The starting design is a 70-residue minibinder that lays two helices against a largely helical face of a phage gp6-like head-tail connector protein.

Target: MDELLNEFKSRMHIFHSSEDESLKEILNKSFVAIKSTCGVFDLDENMIGRELVLERSRYVYNEQLQFFHENFSTLITDFGLQNQVYEGDAFGTDEIQE

Starting design: MSKREKRKARLRVRLRQLLGIAQTYSDLIGKHKREIPTKGAAALAKVYENQAKLGIALKLIAETRRALAE

Predicted structure:
């Protein structure tokens, strides 16, 4: 989370620490929201999921959250589908047959 | 909670997410169909892309429902 906060602050050109707890809350809520829609993923290894969390957080910070889903609908849904295909392989034909 | 019950709980979460994904692709198909008169072939291409993705999501839904019935 601290690395994500630093990246977010860099993108937003925030050079102070006075908002850090509020920004972490925004980032955590964004991570929960993206996981709820798209499934579980690793923030440090999955750059698509990481980008979605950062962009949602930017929309929240700028009081534009109402536009986030419309603007990112395709990326959110494609990412969710990709994750579900991956999970489907883990639950595979072998589990079903056995 | 048993291993079987934990597995079924994960499958129900997966099913809920897949149903949401399928709904979104269905909505995008409708949206891009309405754009065809103004955007032409670009909108039609998006209709076809989302129809293919909806097909994948529907297959995964059917597989997930079958797994839940076991």
């Amino acid at each position: 989370m601290d690395e994500l906060l630093n990246e977010f602050k860099s993108r937003m050109h925030i050079f102070h620490s006075s908002e850090d707890e509020s920004l972490k809350e925004i980032l955590n809520k964004s991570f929960v929201a993206i996981k709820s829609t798209c499934g579980v993923f690793d923030l440090d290894e999955n750059m698509i999921g990481r980008e979605l969390v950062l962009e949602r957080s930017r929309y929240v910070y700028n009081e534009q959250l109402q536009f986030f889903h419309e603007n990112f609908s395709t990326l959110i849904t494609d990412f969710g589908l990709q994750n579900q295909v991956y999970e489907g392989d883990a639950f595979g034909t072998d589990e079903i047959q056995e | 909670m048993s291993k079987r019950e934990k597995r079924k709980a994960r499958l129900r979460v997966r099913l809920r997410q897949l149903l949401g994904i399928a709904q979104t692709y269905s909505d995008l198909i409708g949206k891009h169909k309405r754009e065809i008169p103004t955007k032409g072939a670009a909108a039609l291409a998006k209709v076809y892309e989302n129809q293919a993705k909806l097909g994948i999501a529907l297959k995964l839904i059917a597989e997930t429902r079958r797994a839940l019935a076991e």

Helix 1 supplies most of the interface, running from Arg10 and Leu11 on target Phe91 to Tyr25 on target Thr77, Asp78 and Leu81. Helix 2 adds Lys53, Ile56 and Leu60 alongside. All structures and binding outcomes here are computed, and none has been checked by experiment.

## Round 1: Arg7His/Gln17Ser/Ile21Val

In helix 1, Arg7 has no steady partner, Gln17 hydrogen-bonds to target Gln84 and the Ser36 backbone, and Ile21 rests against target Thr77, Gly80 and Leu81. With all three changed, predicted binding is much weaker. The variant cannot be placed reliably, and although shortening two interface side chains is a plausible cause, the changes cannot be separated.

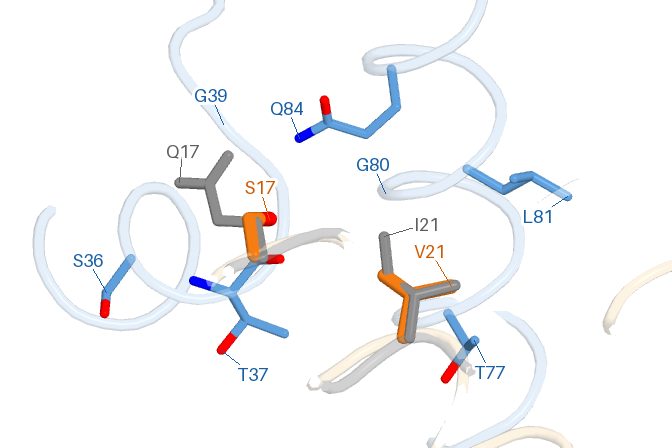
Gln17Ser and Ile21Val overlaid on the earlier pose, with old side chains gray, new ones orange, and target residues including Ser36, Leu81 and Gln84 blue. Each close-up shows one of several predicted models, with close polar atoms joined by dashes; the discussion ignores those that don't recur across predictions.

## Round 2: Arg16His/Tyr25Arg/Leu60Met

Arg16 grazes target Ser36, and Leu60 lies on target Gln84 and Val85. Tyr25 covers target Thr77 and Leu81 while hydrogen-bonding to Asp78 and the backbone there. The combination is predicted to be highly deleterious, leaving no dependable pose. Loss of the well-connected tyrosine is my first suspect.

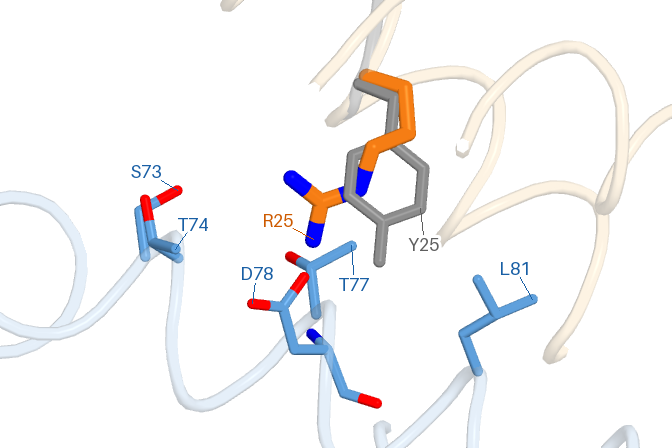
Tyr25Arg superimposed on the earlier pose beside target Thr77, Asp78 and Leu81.

## Round 3: Arg14Met

Arg14 hydrogen-bonds to the side chain and backbone of target Gln84 and leans on Phe91. Methionine is expected to hurt badly, so the starting design still stands. No clear binding mode remains, suggesting that this position needs a polar or positive tip as well as length.

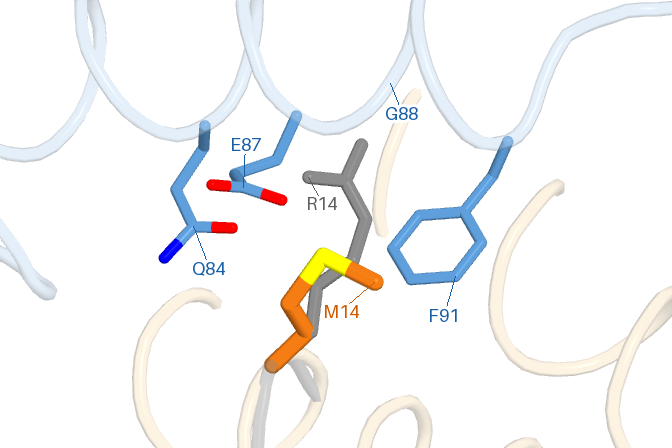
Arg14Met overlaid on the earlier pose near target Gln84, Glu87 and Phe91.

## Round 4: Arg14Lys/Gln17Arg/Glu63Lys

Arg14 and Gln17 both hydrogen-bond to target Gln84, while Glu63 in helix 2 has no lasting contact. Predicted binding is stronger, and all three changes are carried forward.

Arg17 keeps the bond to the target's Ser36 backbone and stretches across Thr37, Cys38, Gly39 and Gln84. Lys14 stays positive but only brushes target Gln84, Glu87 and Gly88, and Lys63 just reaches Gly88. The broader packing at 17 may explain the gain, though it is not isolated.

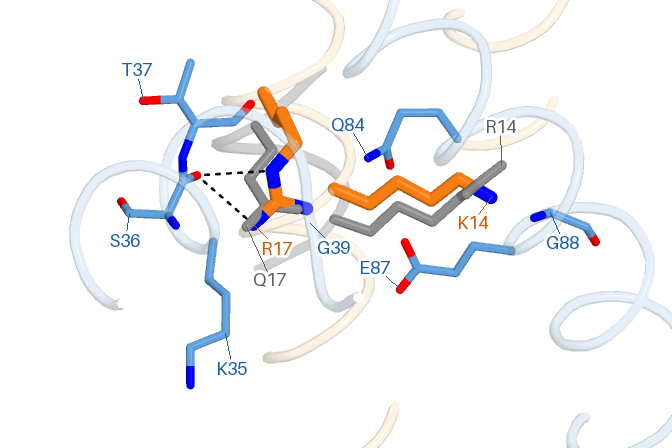
Gln17Arg and Arg14Lys with target Ser36, Thr37, Gln84 and Glu87.

## Round 5: Ser26Ala

Ser26, in helix 1, makes no consistent contact with the target. The change is predicted to be neutral and is not kept. Alanine finds no partner either, which probably explains the indifference.

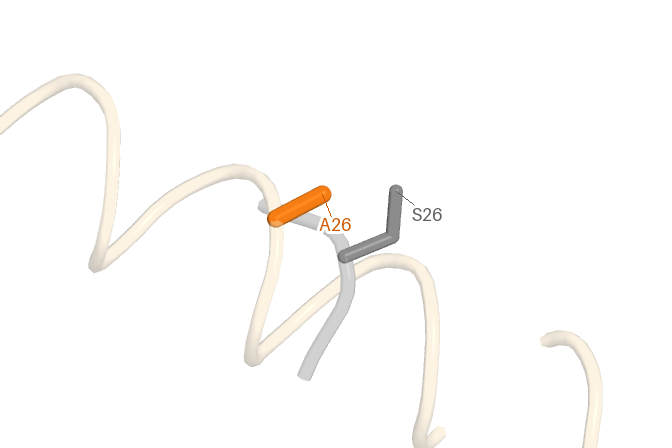
Ser26Ala, with no target residue near enough to draw.

## Round 6: Thr24Asn/Leu28Phe

Toward the end of helix 1, Thr24 sits against target Thr77 and Leu28 skims Thr74. The pair is predicted to be beneficial and joins the best design so far.

Asn24 adds a hydrogen bond to target Thr77, and Phe28 spreads over Ser73, Thr74 and Thr77, although Leu60 loses touch with target Val85. A broad ring is well suited to covering such small side chains, but either change could be responsible.

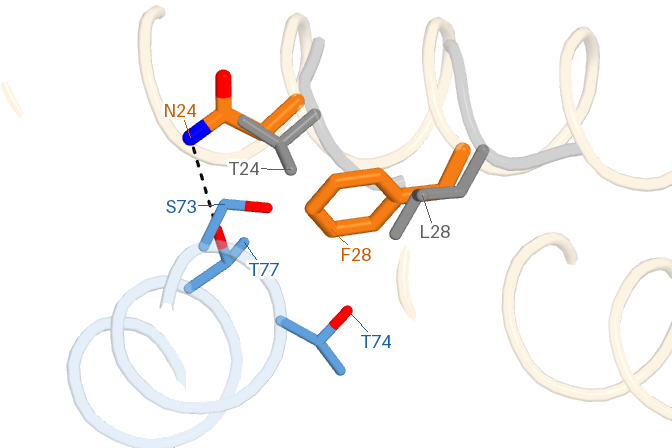
Leu28Phe and Thr24Asn beside target Ser73, Thr74 and Thr77.

## Round 7: Ile56Asn

Ile56 reaches from helix 2 to target Leu81. Asparagine is predicted to be severely damaging and is dropped. The binder has no settled placement, probably because an amide, though similar in size, is a poor partner for a leucine.

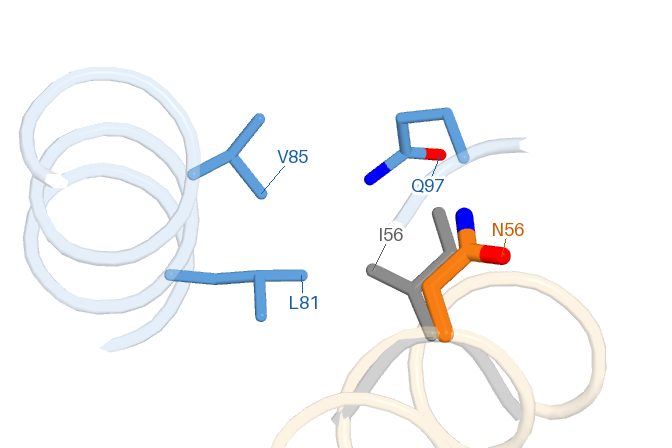
Ile56Asn laid over the earlier pose near target Leu81 and Val85.

## Round 8: Arg17Ile

Arg17 now bonds to the target's Ser36 backbone and lies along Thr37, Cys38 and Gly39. Isoleucine is expected to help, and it is carried forward.

Ile17 gives up that bond and nestles against target Cys38 and Gln84, while Lys14 gains hydrogen bonds to the side chain and backbone of Gln84. Compact nonpolar packing seems to matter more here than the Ser36 bond, and removing a nearby positive charge may also let Lys14 settle.

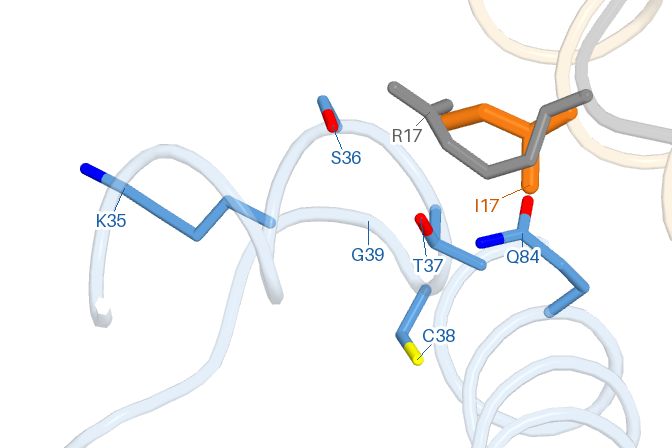
Arg17Ile among target Ser36, Thr37, Cys38 and Gln84.

## Round 9: Ile21Gln

Ile21 occupies the middle of the interface, on target Thr77, Gly80 and Leu81. Predicted binding is far weaker with glutamine, so isoleucine stays. Gln21 touches the same residues and even adds a hydrogen bond to the Gly80 backbone, so the contacts alone do not explain the loss. Burying an amide may cost more than that bond repays.

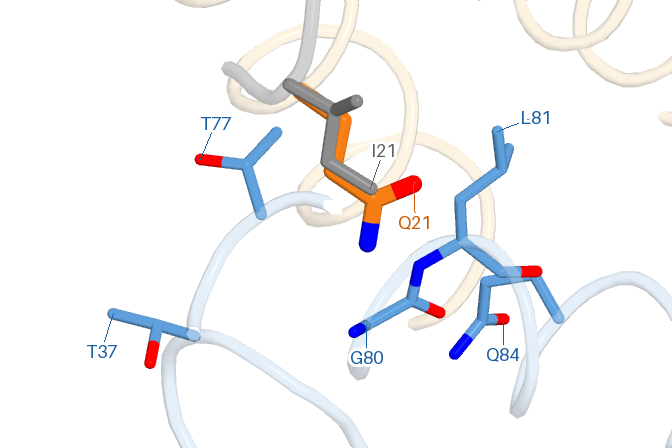
Ile21Gln facing target Thr77, Gly80 and Leu81.

## Round 10: Lys3Ile/Lys6His/Leu18Phe

Lys3 and Lys6, early in helix 1, have no regular partners, and Leu18 contacts target Gln84. Together the changes are predicted to be strongly deleterious, and none is kept. Phe18 still meets Gln84, but Lys14 loses its bonds to that residue and Ile17 leaves target Cys38. The larger ring may disturb its neighbours, though the lysine changes could contribute.

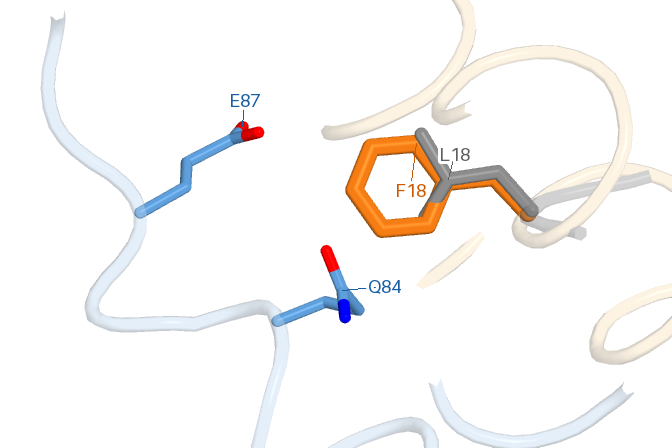
Leu18Phe next to target Gln84 and Glu87.

## Round 11: Ile21Ser/Tyr25Gln

Ile21 and Tyr25 jointly cover target Thr77 and Leu81, with the tyrosine also bonding to Asp78. Replacing both is expected to hurt greatly, and the variant is set aside. No convincing complex emerges, presumably because smaller polar side chains strip the nonpolar cover from this patch.

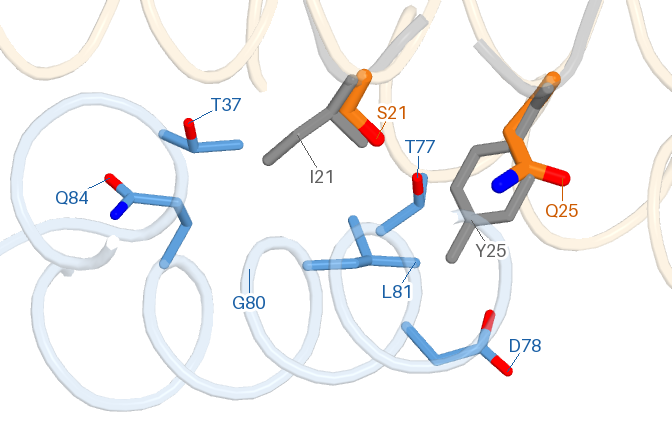
Ile21Ser and Tyr25Gln overlaid on the earlier pose with target Thr77, Asp78, Gly80 and Leu81.

## Round 12: Lys3Arg/Ile21Val

Lys3 is free of steady contacts, while Ile21 meets target Thr77, Gly80 and Leu81. This pair is predicted to be tolerated, with no clear gain, so the best design so far is unchanged.

Val21 holds the same partners, Arg3 reaches target Glu98 and Ile17 picks up Thr37, while Lys14 loses its bond to the Gln84 side chain. Valine apparently preserves the branched, nonpolar character needed at 21, making it an unlikely sole cause of the loss in round 1.

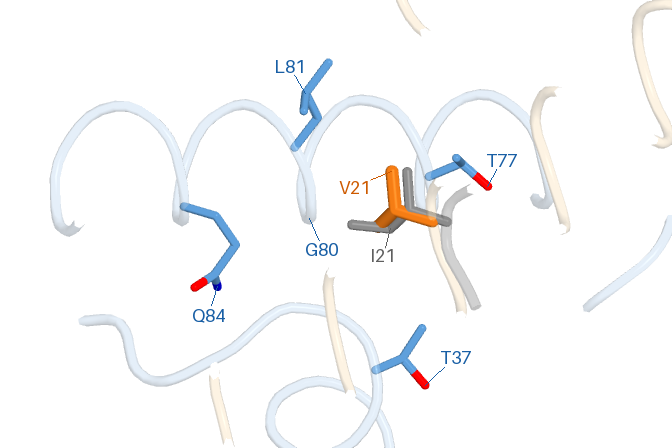
Ile21Val with target Thr37, Thr77, Gly80 and Leu81.

## Round 13: Lys3Leu/Lys53Asn

Unlike the unengaged Lys3, Lys53 in helix 2 forms a salt bridge with target Asp78 and lies against Leu81. Predicted binding becomes much weaker, and both lysines are retained. There is no reliable pose to inspect, but Lys53Asn is the likelier cause, since asparagine has neither lysine's charge nor its reach.

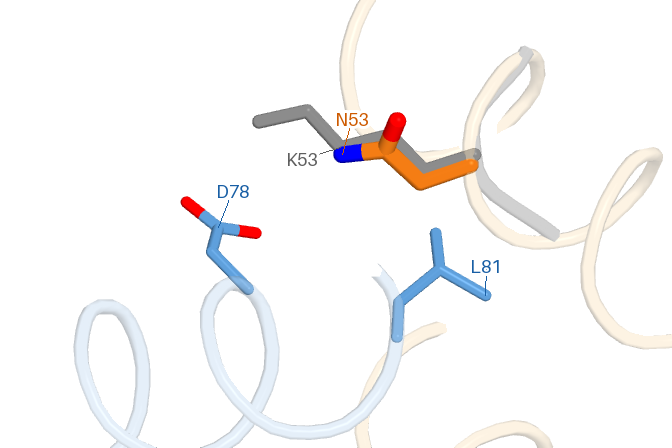
Lys53Asn superimposed on the earlier pose by target Asp78 and Leu81.

## Round 14: Arg10Ile/Tyr25Thr/Phe28Tyr

Arg10 lightly touches target Phe91, Asp94 and Glu95. Tyr25 engages target Thr77, Asp78 and Leu81, and Phe28 covers Ser73, Thr74 and Thr77. The set is predicted to be very damaging and is discarded. Its placement is uncertain, but threonine could hardly span the tyrosine's contacts, so suspicion again falls on position 25 without clearing the others.

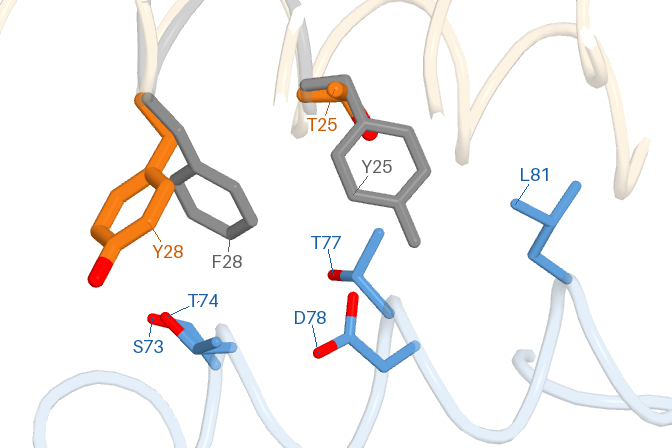
Tyr25Thr and Phe28Tyr laid over the earlier pose near target Ser73, Thr74, Thr77 and Asp78.

## Round 15: Lys3Arg/Ile21Asn

Lys3 again starts without a partner, and Ile21 on target Thr77, Gly80 and Leu81. These changes are expected to hurt severely and are not adopted. The binder finds no well-defined position. Since Lys3Arg was tolerated alongside valine, the polar Asn21 is the probable cause.

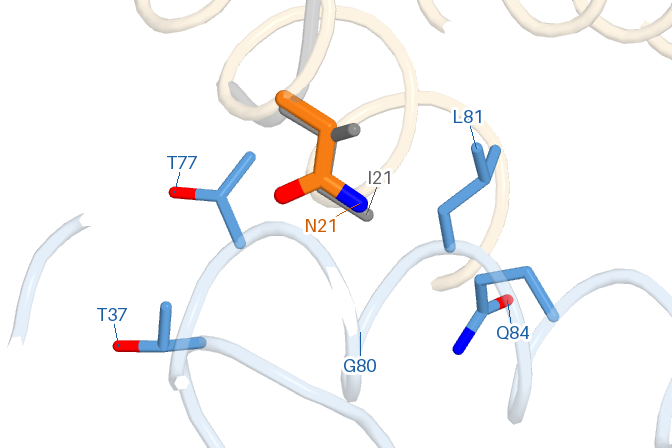
Ile21Asn overlaid on the earlier pose against target Thr77, Gly80 and Leu81.

## Round 16: Arg7Tyr/Lys14Tyr/Tyr25Val

In the best design so far, Arg7 forms a salt bridge with target Glu95, Lys14 bonds to Gln84, and Tyr25 holds Thr77, Asp78 and Leu81. Predicted binding is far weaker after the changes. Tyr7 has no stable contact, Tyr14 lies on target Gln84 and Phe91 without hydrogen bonds, and Val25 keeps only Thr77. The loss of polar anchors at all three sites probably adds up.

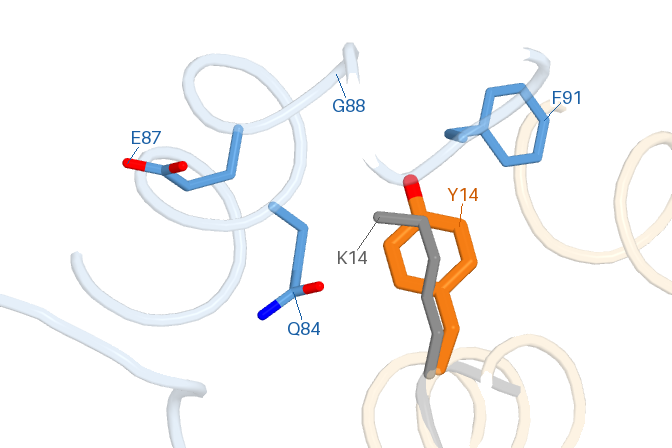
Lys14Tyr beside target Gln84, Glu87, Gly88 and Phe91.

## The final design and the target's preferences

The best design overall comes from round 8 and carries Arg14Lys/Gln17Ile/Thr24Asn/Leu28Phe/Glu63Lys. Its predicted binding is much stronger than the starting design's, and its interface is modelled with confidence.

Final design: MSKREKRKARLRVKLRILLGIAQNYSDFIGKHKREIPTKGAAALAKVYENQAKLGIALKLIAKTRRALAE

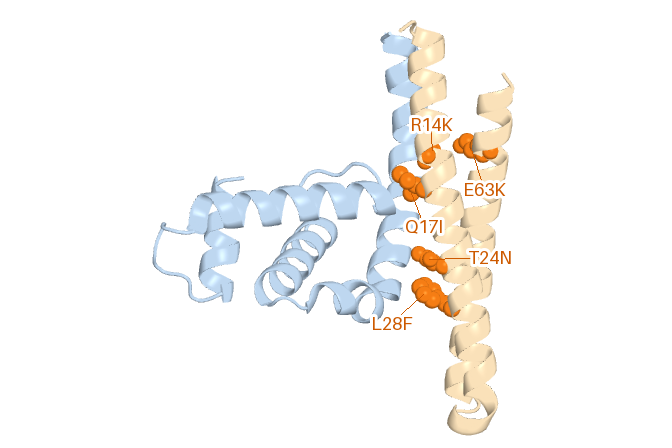
The whole final complex, with the target pale blue, the binder pale orange and side chains that differ from the start as orange spheres.

The predictions favor a nonpolar centre over target Thr77, Gly80 and Leu81, built from isoleucine or valine at binder position 21, tyrosine at 25 and isoleucine at 56. Around it they favor isoleucine at 17 against target Cys38, leucines at 18 and 60 against Gln84, and Asn24 paired with Phe28 over the target's Ser73, Thr74 and Thr77.

Polar groups do best where they have specific partners: Tyr25 and Lys53 at target Asp78, a positive hydrogen-bond donor at 14 for Gln84, and perhaps Arg7 at Glu95. The clearest things to avoid are polar side chains at 21 or 56 and a nonpolar one at 14. Replacing Tyr25, shortening Lys53 or enlarging Leu18 also looks unfavorable, though each was tried only alongside other changes.